# Designing a minibinder against elongation factor P 2

The target is elongation factor P 2 from *Chlamydia muridarum*.

Target sequence: MVRVSTSEFRVGLRVEIDGQPYVILQNDFVKPGKGQAFNRIKVKNFLTGRVIEKTFKSGESIETADVREQQMRLLYTDQEGATFMDDETFEQELIFWDKLENIRQWLLEDTVYTLVRYNGDVISVEPPIFMELSIAETAPGVRGDTASGRVLKPATTNTGAKIMVPIFIEEGEVVKVDTRTGSYESRVSK

Starting binder sequence: QPITREIFQEYLQLVRQLVQQERQGQVKEWYLEAMQEVLQDLYQNGDFSEFEDEEEVRQWFQQLLQLLEEAQQLYRERRRRRRRRRQ

Here is the predicted structure of the unmutated complex.
Amino acid sequence: MVRVSTSEFRVGLRVEIDGQPYVILQNDFVKPGKGQAFNRIKVKNFLTGRVIEKTFKSGESIETADVREQQMRLLYTDQEGATFMDDETFEQELIFWDKLENIRQWLLEDTVYTLVRYNGDVISVEPPIFMELSIAETAPGVRGDTASGRVLKPATTNTGAKIMVPIFIEEGEVVKVDTRTGSYESRVSK
Amino acid sequence: QPITREIFQEYLQLVRQLVQQERQGQVKEWYLEAMQEVLQDLYQNGDFSEFEDEEEVRQWFQQLLQLLEEAQQLYRERRRRRRRRRQ
Repeated sequence: MVRVSTSEFRVGLRVEIDGQPYVILQNDFVKPGKGQAFNRIKVKNFLTGRVIEKTFKSGESIETADVREQQMRLLYTDQEGATFMDDETFEQELIFWDKLENIRQWLLEDTVYTLVRYNGDVISVEPPIFMELSIAETAPGVRGDTASGRVLKPATTNTGAKIMVPIFIEEGEVVKVDTRTGSYESRVSK
Repeated sequence: QPITREIFQEYLQLVRQLVQQERQGQVKEWYLEAMQEVLQDLYQNGDFSEFEDEEEVRQWFQQLLQLLEEAQQLYRERRRRRRRRRQ
């Protein structure tokens, strides 16, 4: 792969450190009064999600990481995992559940997901940031239009996610959910 | 955003309804567990700056937790009766 020196470090650059793929989140160039200049970077591991800090002497080089993202539509799930399709090529790919367990509660047929590939292999699948989901179970609503919207109650979505919703939300309603946090965003008008 | 007495009353109303629903045998265990987490999170992370008296805040939470415990006890009794009928 392509090598880059510290002068080329920038936020968003994908690099390989100790055989693992990272993305640079923060890049600080430090020039002390004495001693060699260096770059202090914060990097996130694509495989573990862990954020660590690394220091490189000015002029050192490291390899870039071949990390690519592909948009694919969920067709269906089964006992082995989920089958996705690229809408441009119509190629289908089965992703086994070991790559999907962290987002299983966000899997909905006909929704577009981001498959993250490292050296061609899928290493993660990310849901859309926001999803419109129906409420499958919750307690009956109270206080109608006078509720503050600040009091939340538990609910489950049609995808099996457990979320918190305002007490005026009833079963069967469609809500917008932030999949990064599991947070209710808004009611979907109808 | 500061928690108000009105918001505490809304929580009380919600938990009172939960007790009534469980008197009818209509509350699922996961909901009781989730409500426990809601009240614990409110206690830990709520903004109570509008309250000068910490005893008042504690009394609100005592009422909420007591009602939730009542719903949980009703659920445990219903589950115990169901197991005896099968034997």

All structures and binding effects described here are computed predictions, not experimental measurements.

## Q1L and Q13R

Is the Q1L, Q13R variant predicted to bind more tightly or more loosely than the reference, the best design so far? Neither; the two are about level.

At the binder's N-terminus, leucine gives up glutamine's side-chain hydrogen bond to target R150 but keeps the backbone bond and the packing. Position 13, in the first helix, makes no lasting contact either way. The starting design remains the reference.

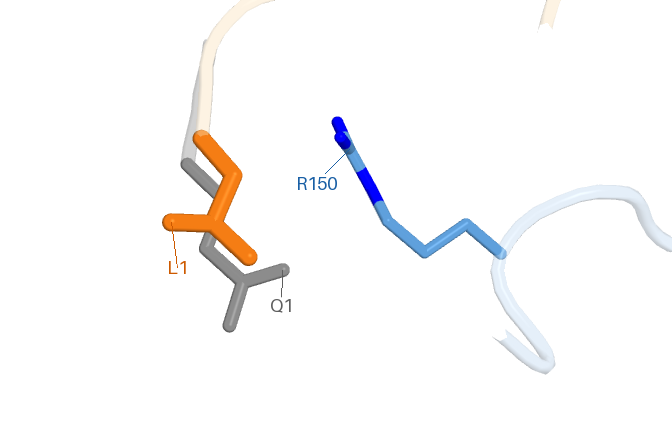
Q1L beside target R150, with the old side chain gray, the new one orange and target residues blue. Only one of the repeated predictions is pictured each time, with dashes for its possible hydrogen bonds; the text follows the consensus of the predictions, so the two can differ.

## I7L and W30F

Were the binder to carry I7L and W30F, how would it fare? Likely far worse than the reference.

Binder I7, in the first helix, rests against target R150. W30, in the second, hydrogen-bonds to target E137 and covers P154, A155 and T156. Phenylalanine cannot donate that bond, but the variant has no reliable modelled placement, so the cause is unclear.

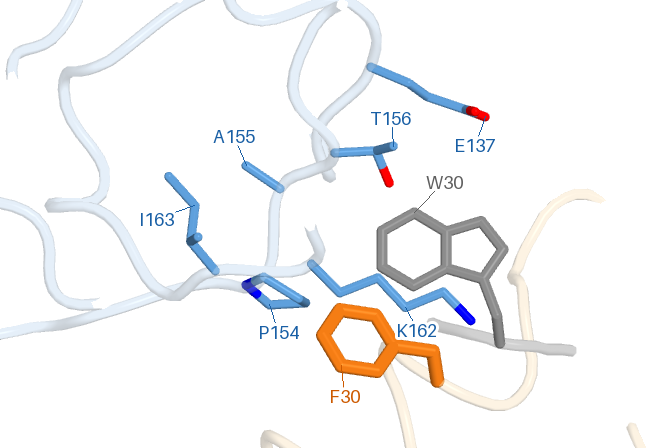
W30F near target E137, P154, A155 and T156.

## E10R

Briefly, what is E10R expected to do to binding? Very little.

Like glutamate, arginine at this first-helix position hydrogen-bonds to target S148 and touches V151. It adds a salt bridge to target D145 and contact with I167, while binder Q1 loses a hydrogen bond to R150. Either charge seems acceptable, and E10 stays.

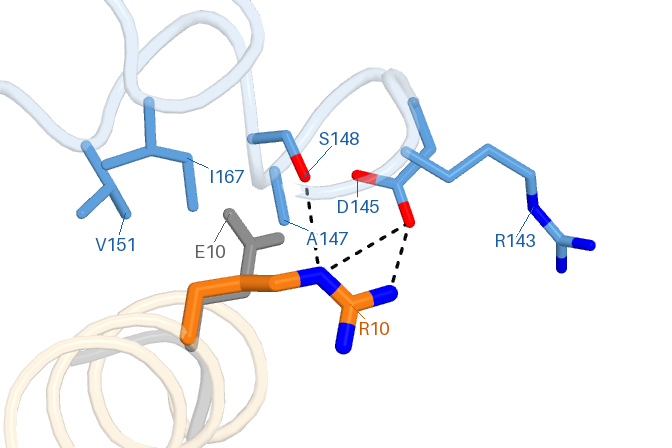
E10R among target D145, S148, V151 and I167.

## W30H

What does W30H do to the predicted strength of the complex? Nothing notable.

The smaller ring leaves target E137 and the P154–T156 stretch to lie against K162. Binder Q17 gains contact with target P140, while L14 and V38 lose contacts. Tryptophan appears replaceable here, though it is retained.

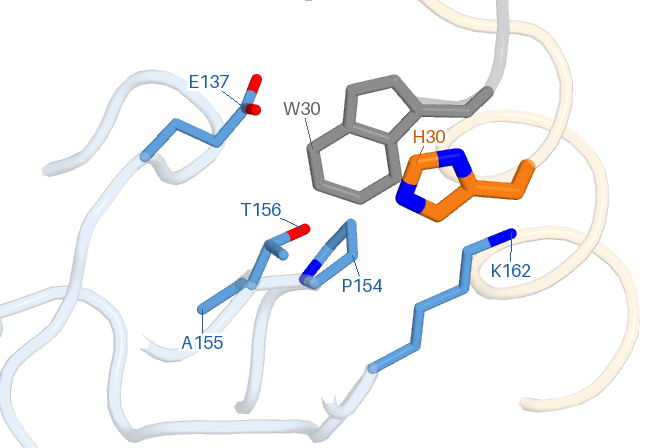
W30H near target E137, P154 and K162.

## Q1G and W30F

Is the Q1G, W30F variant predicted to bind more strongly? No, it appears to bind more weakly.

Glycine holds target R150 through its backbone alone. Phenylalanine touches target P154 and K162 but lacks the bond to E137. Histidine lost that bond without penalty, so this is unlikely to be the whole explanation. Neither substitution is kept.

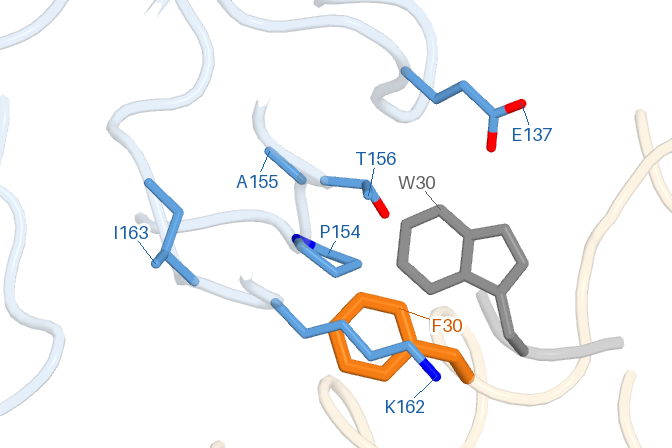
W30F beside target E137, P154 and K162.

## Q1V and L14A

Should we expect Q1V with L14A to keep, gain or lose binding? It is likely to lose binding.

No dependable arrangement of the complex emerges. In the reference, binder Q1 bonds to target R150, and L14, in the first helix, lies against target K153 and I167. Alanine may be too short to fill that space, although valine could share the blame.

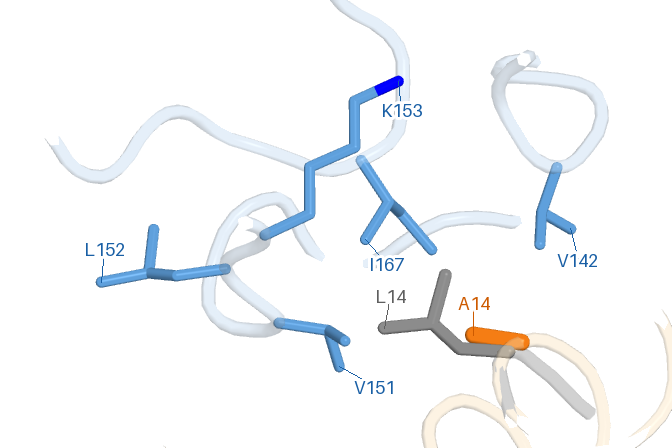
L14A near target K153 and I167.

## Q1M and A34E

With Q1M and A34E, is the modelled binding tighter or looser? Looser.

Methionine still touches target R150 but forms neither of glutamine's hydrogen bonds. In the second helix, E34 keeps alanine's contact with target P154 and adds a salt bridge to K162. The lost bonds, or the cost of stripping water from a charge beside proline, may outweigh that gain.

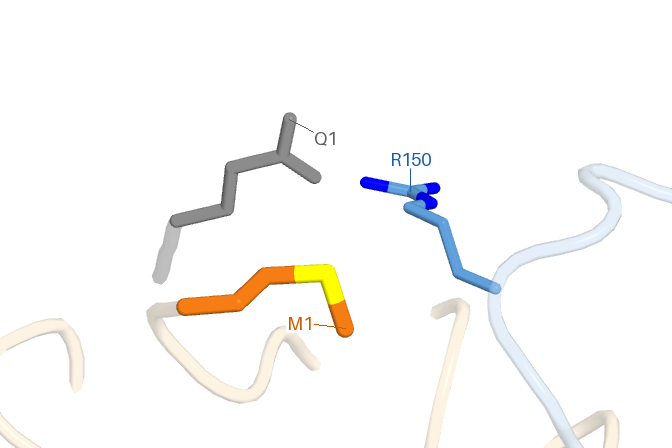
Q1M beside target R150.

## Y11A

How would a binder carrying Y11A fare? Likely worse than the reference.

Tyrosine in the first helix lies against target V151, which alanine no longer reaches. Binder Q1 also loses its backbone bond to R150. This lone substitution suggests that position 11 needs enough bulk to cover the nonpolar valine.

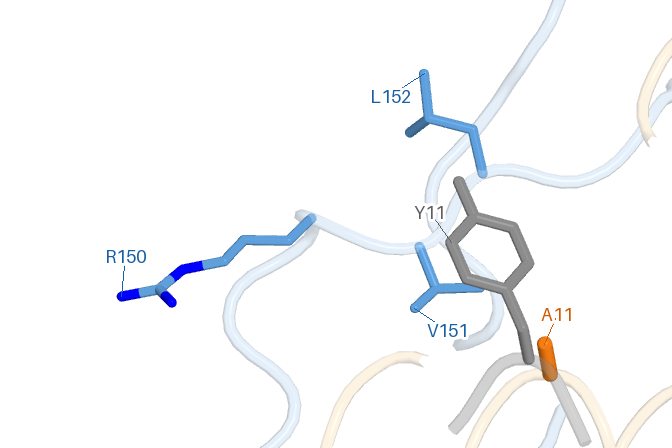
Y11A near target R150, V151 and L152.

## Q21F

In short, how is Q21F predicted to affect binding? It impairs it.

Both side chains meet target P140 from the first helix, but binder L14 now loses touch with target I167. Aromatic rings often pair well with proline; this one may be bulky enough to nudge the helix out of place.

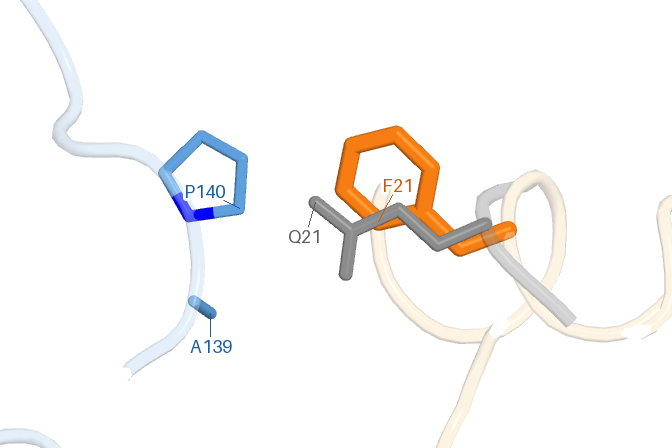
Q21F beside target A139 and P140.

## Q13D and L14T

What do Q13D and L14T do to the computed strength of the complex? They weaken it greatly.

The variant cannot be placed on the target with confidence. Binder Q13 has no stable contact to lose, whereas L14 covers target K153 and I167. Shorter, more polar threonine probably suits that patch poorly, and both new residues tend to destabilize helices.

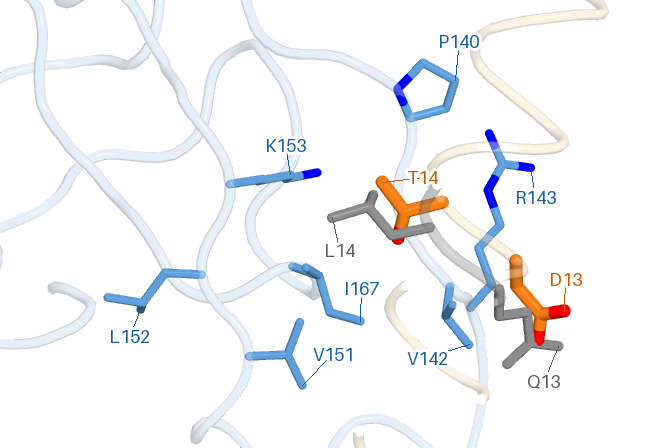
L14T and Q13D near target V142, K153 and I167.

## W30H and A34L

Is the W30H, A34L variant predicted to bind more strongly? No, more weakly.

Histidine only grazes target E137 and T156, leucine takes over alanine's contact with P154, and binder Q1 loses its backbone bond to R150. Since W30H alone is neutral, suspicion falls on leucine or the pairing. Position 34 may have little spare room.

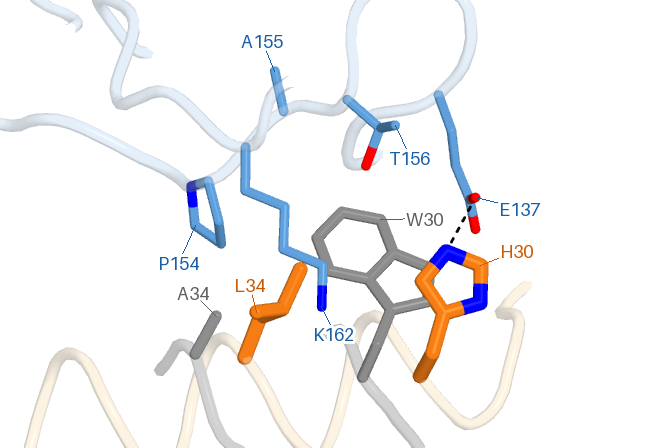
W30H and A34L near target E137, P154 and T156.

## I7W and Q21A

Is the I7W, Q21A variant expected to keep, gain or lose binding? It is likely to gain binding.

Where isoleucine touches only target R150, tryptophan spreads over R150 and V151 and hydrogen-bonds to the R150 backbone. Binder Q1 loses some of its hold on that arginine. Alanine preserves the contact with target P140 using less bulk. Either substitution could be responsible, and both enter the new reference.

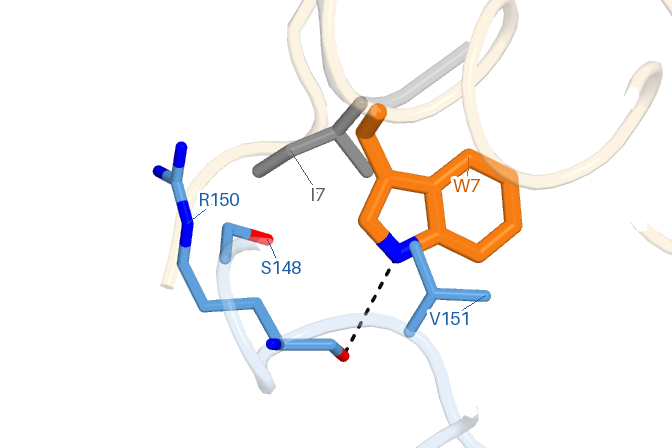
I7W beside target S148, R150 and V151.

## E10Q and K28L

Do E10Q and K28L make for a tighter or a looser predicted binder? A looser one.

Glutamine touches target V151 and I167 but loses glutamate's hydrogen bonds to the side chain and backbone of S148. In the loop between the binder's helices, leucine still touches target E137 but cannot form lysine's salt bridge. Losing polar partners at both sites plausibly outweighs the new bonds from binder Y11 and Y31 to the target backbone.

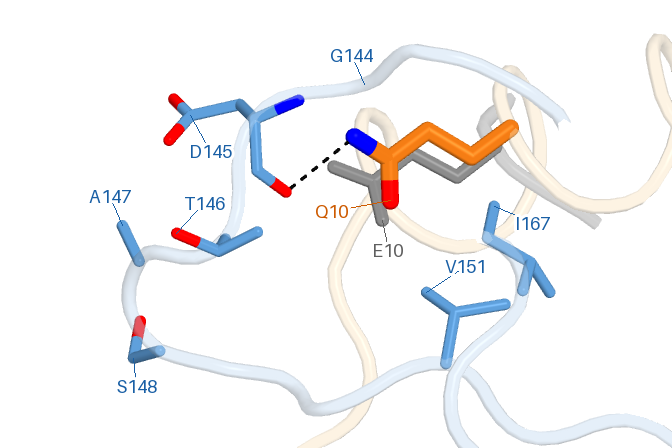
E10Q near target S148, V151 and I167.

## K28S

Were the binder to carry K28S, how would it compare? Likely better than the reference.

The salt bridge to target E137 gives way to hydrogen bonds from serine's side chain and backbone. Binder Y11 gains a bond to the target's L152 backbone and Q17 reaches P140, though W7 loses its contacts with R150. E137 apparently accepts a neutral polar partner, and S28 is carried forward.

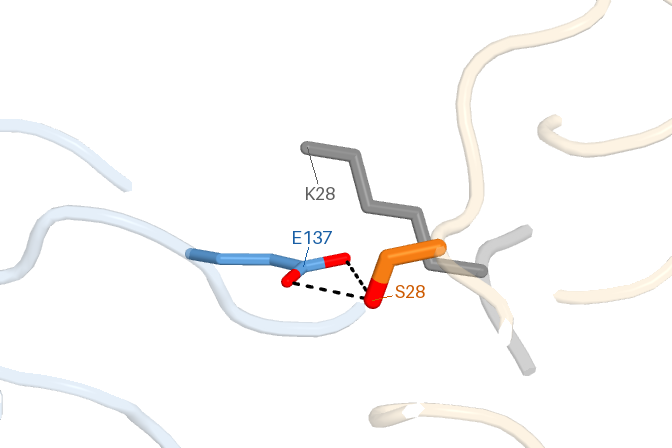
K28S beside target E137.

## Y11F and Y31G

Briefly, what is the forecast for binding with Y11F and Y31G? It is severely impaired.

No trustworthy bound arrangement is found. Phenylalanine lacks the hydroxyl that lets binder Y11 bond to the target's L152 backbone. Y31, in the second helix, spans target E137, T138, A139 and P154 and bonds to the backbone of the last two. Glycine removes that whole side chain and may loosen the helix, making it the likelier, though unproven, cause.

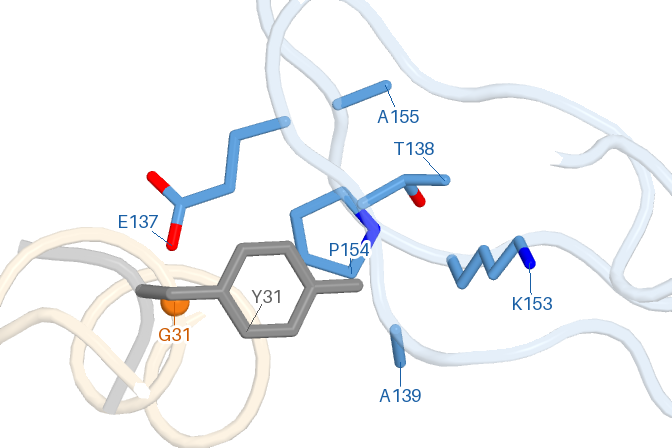
Y31G, laid onto the earlier design's pose, near target E137, T138, A139 and P154.

## L14W

What does L14W do to the modelled complex? It weakens it.

Tryptophan keeps leucine's contacts with target V142, K153 and I167 and adds a hydrogen bond to the P140 backbone. Binder W7 regains R150, but Y11 loses its bond to L152, and Q13 and Q17 lose contact with V142 and P140. The large ring may displace its neighbors, so L14 stays.

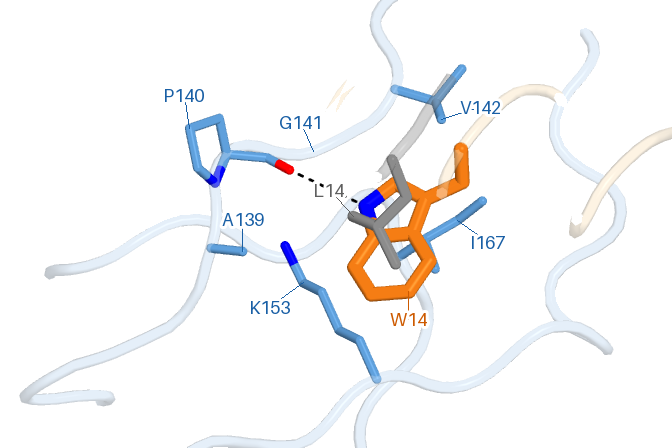
L14W among target P140, V142, K153 and I167.

## S28K and Y31W

Is the S28K, Y31W variant predicted to bind more strongly? Yes, it appears so.

Lysine restores the salt bridge to target E137. Tryptophan covers the same target residues as tyrosine, E137, T138, A139 and P154, without its backbone hydrogen bonds, and binder W7 again engages R150. This variant differs only by Y31W from the earlier K28 reference and is predicted to surpass it, which points to the broader ring as the benefit. Both substitutions are kept.

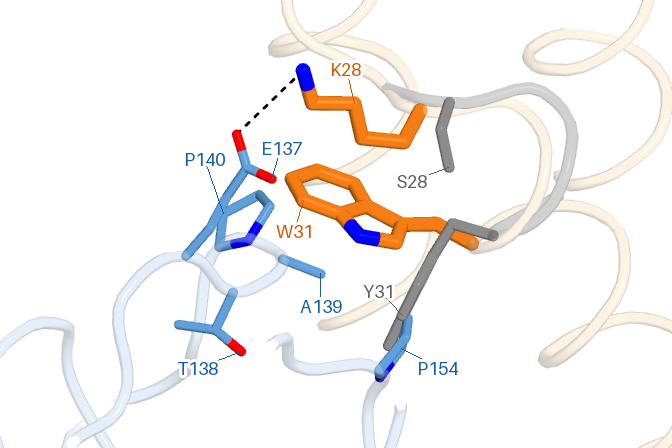
Y31W and S28K near target E137, T138, A139 and P154, with the old binder laid onto the new pose.

## What the target wants from a binder

The best design carries I7W, Q21A and Y31W. It is predicted to bind far better than the starting design, with a confidently modelled interface.

Final sequence: QPITREWFQEYLQLVRQLVQAERQGQVKEWWLEAMQEVLQDLYQNGDFSEFEDEEEVRQWFQQLLQLLEEAQQLYRERRRRRRRRRQ

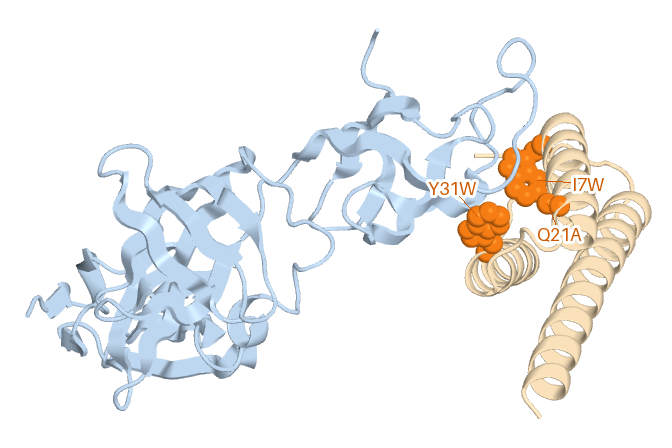
The whole final complex, with the target pale blue, the binder pale orange and side chains that differ from the start as orange spheres.

The predictions favor large aromatic side chains at binder position 7, over target R150 and V151, at 11, against V151, and at 31, across E137–A139 and P154. Between them, position 14 does best with a medium-sized leucine against target K153 and I167.

The favored polar contacts are a hydrogen-bonding residue at binder position 10 for target S148, and serine or lysine at 28 for E137. Alanine suits binder positions 21 and 34, beside the target's prolines, and 30 accepts tryptophan or histidine.

The models argue against stripping the ring from 11 or 31 and against bulky aromatics at 14 or 21. Shrinking 14, enlarging 34 and placing phenylalanine at 30 also look unfavorable, though each is tested only alongside another substitution. A new salt bridge or hydrogen bond does not by itself ensure better predicted binding.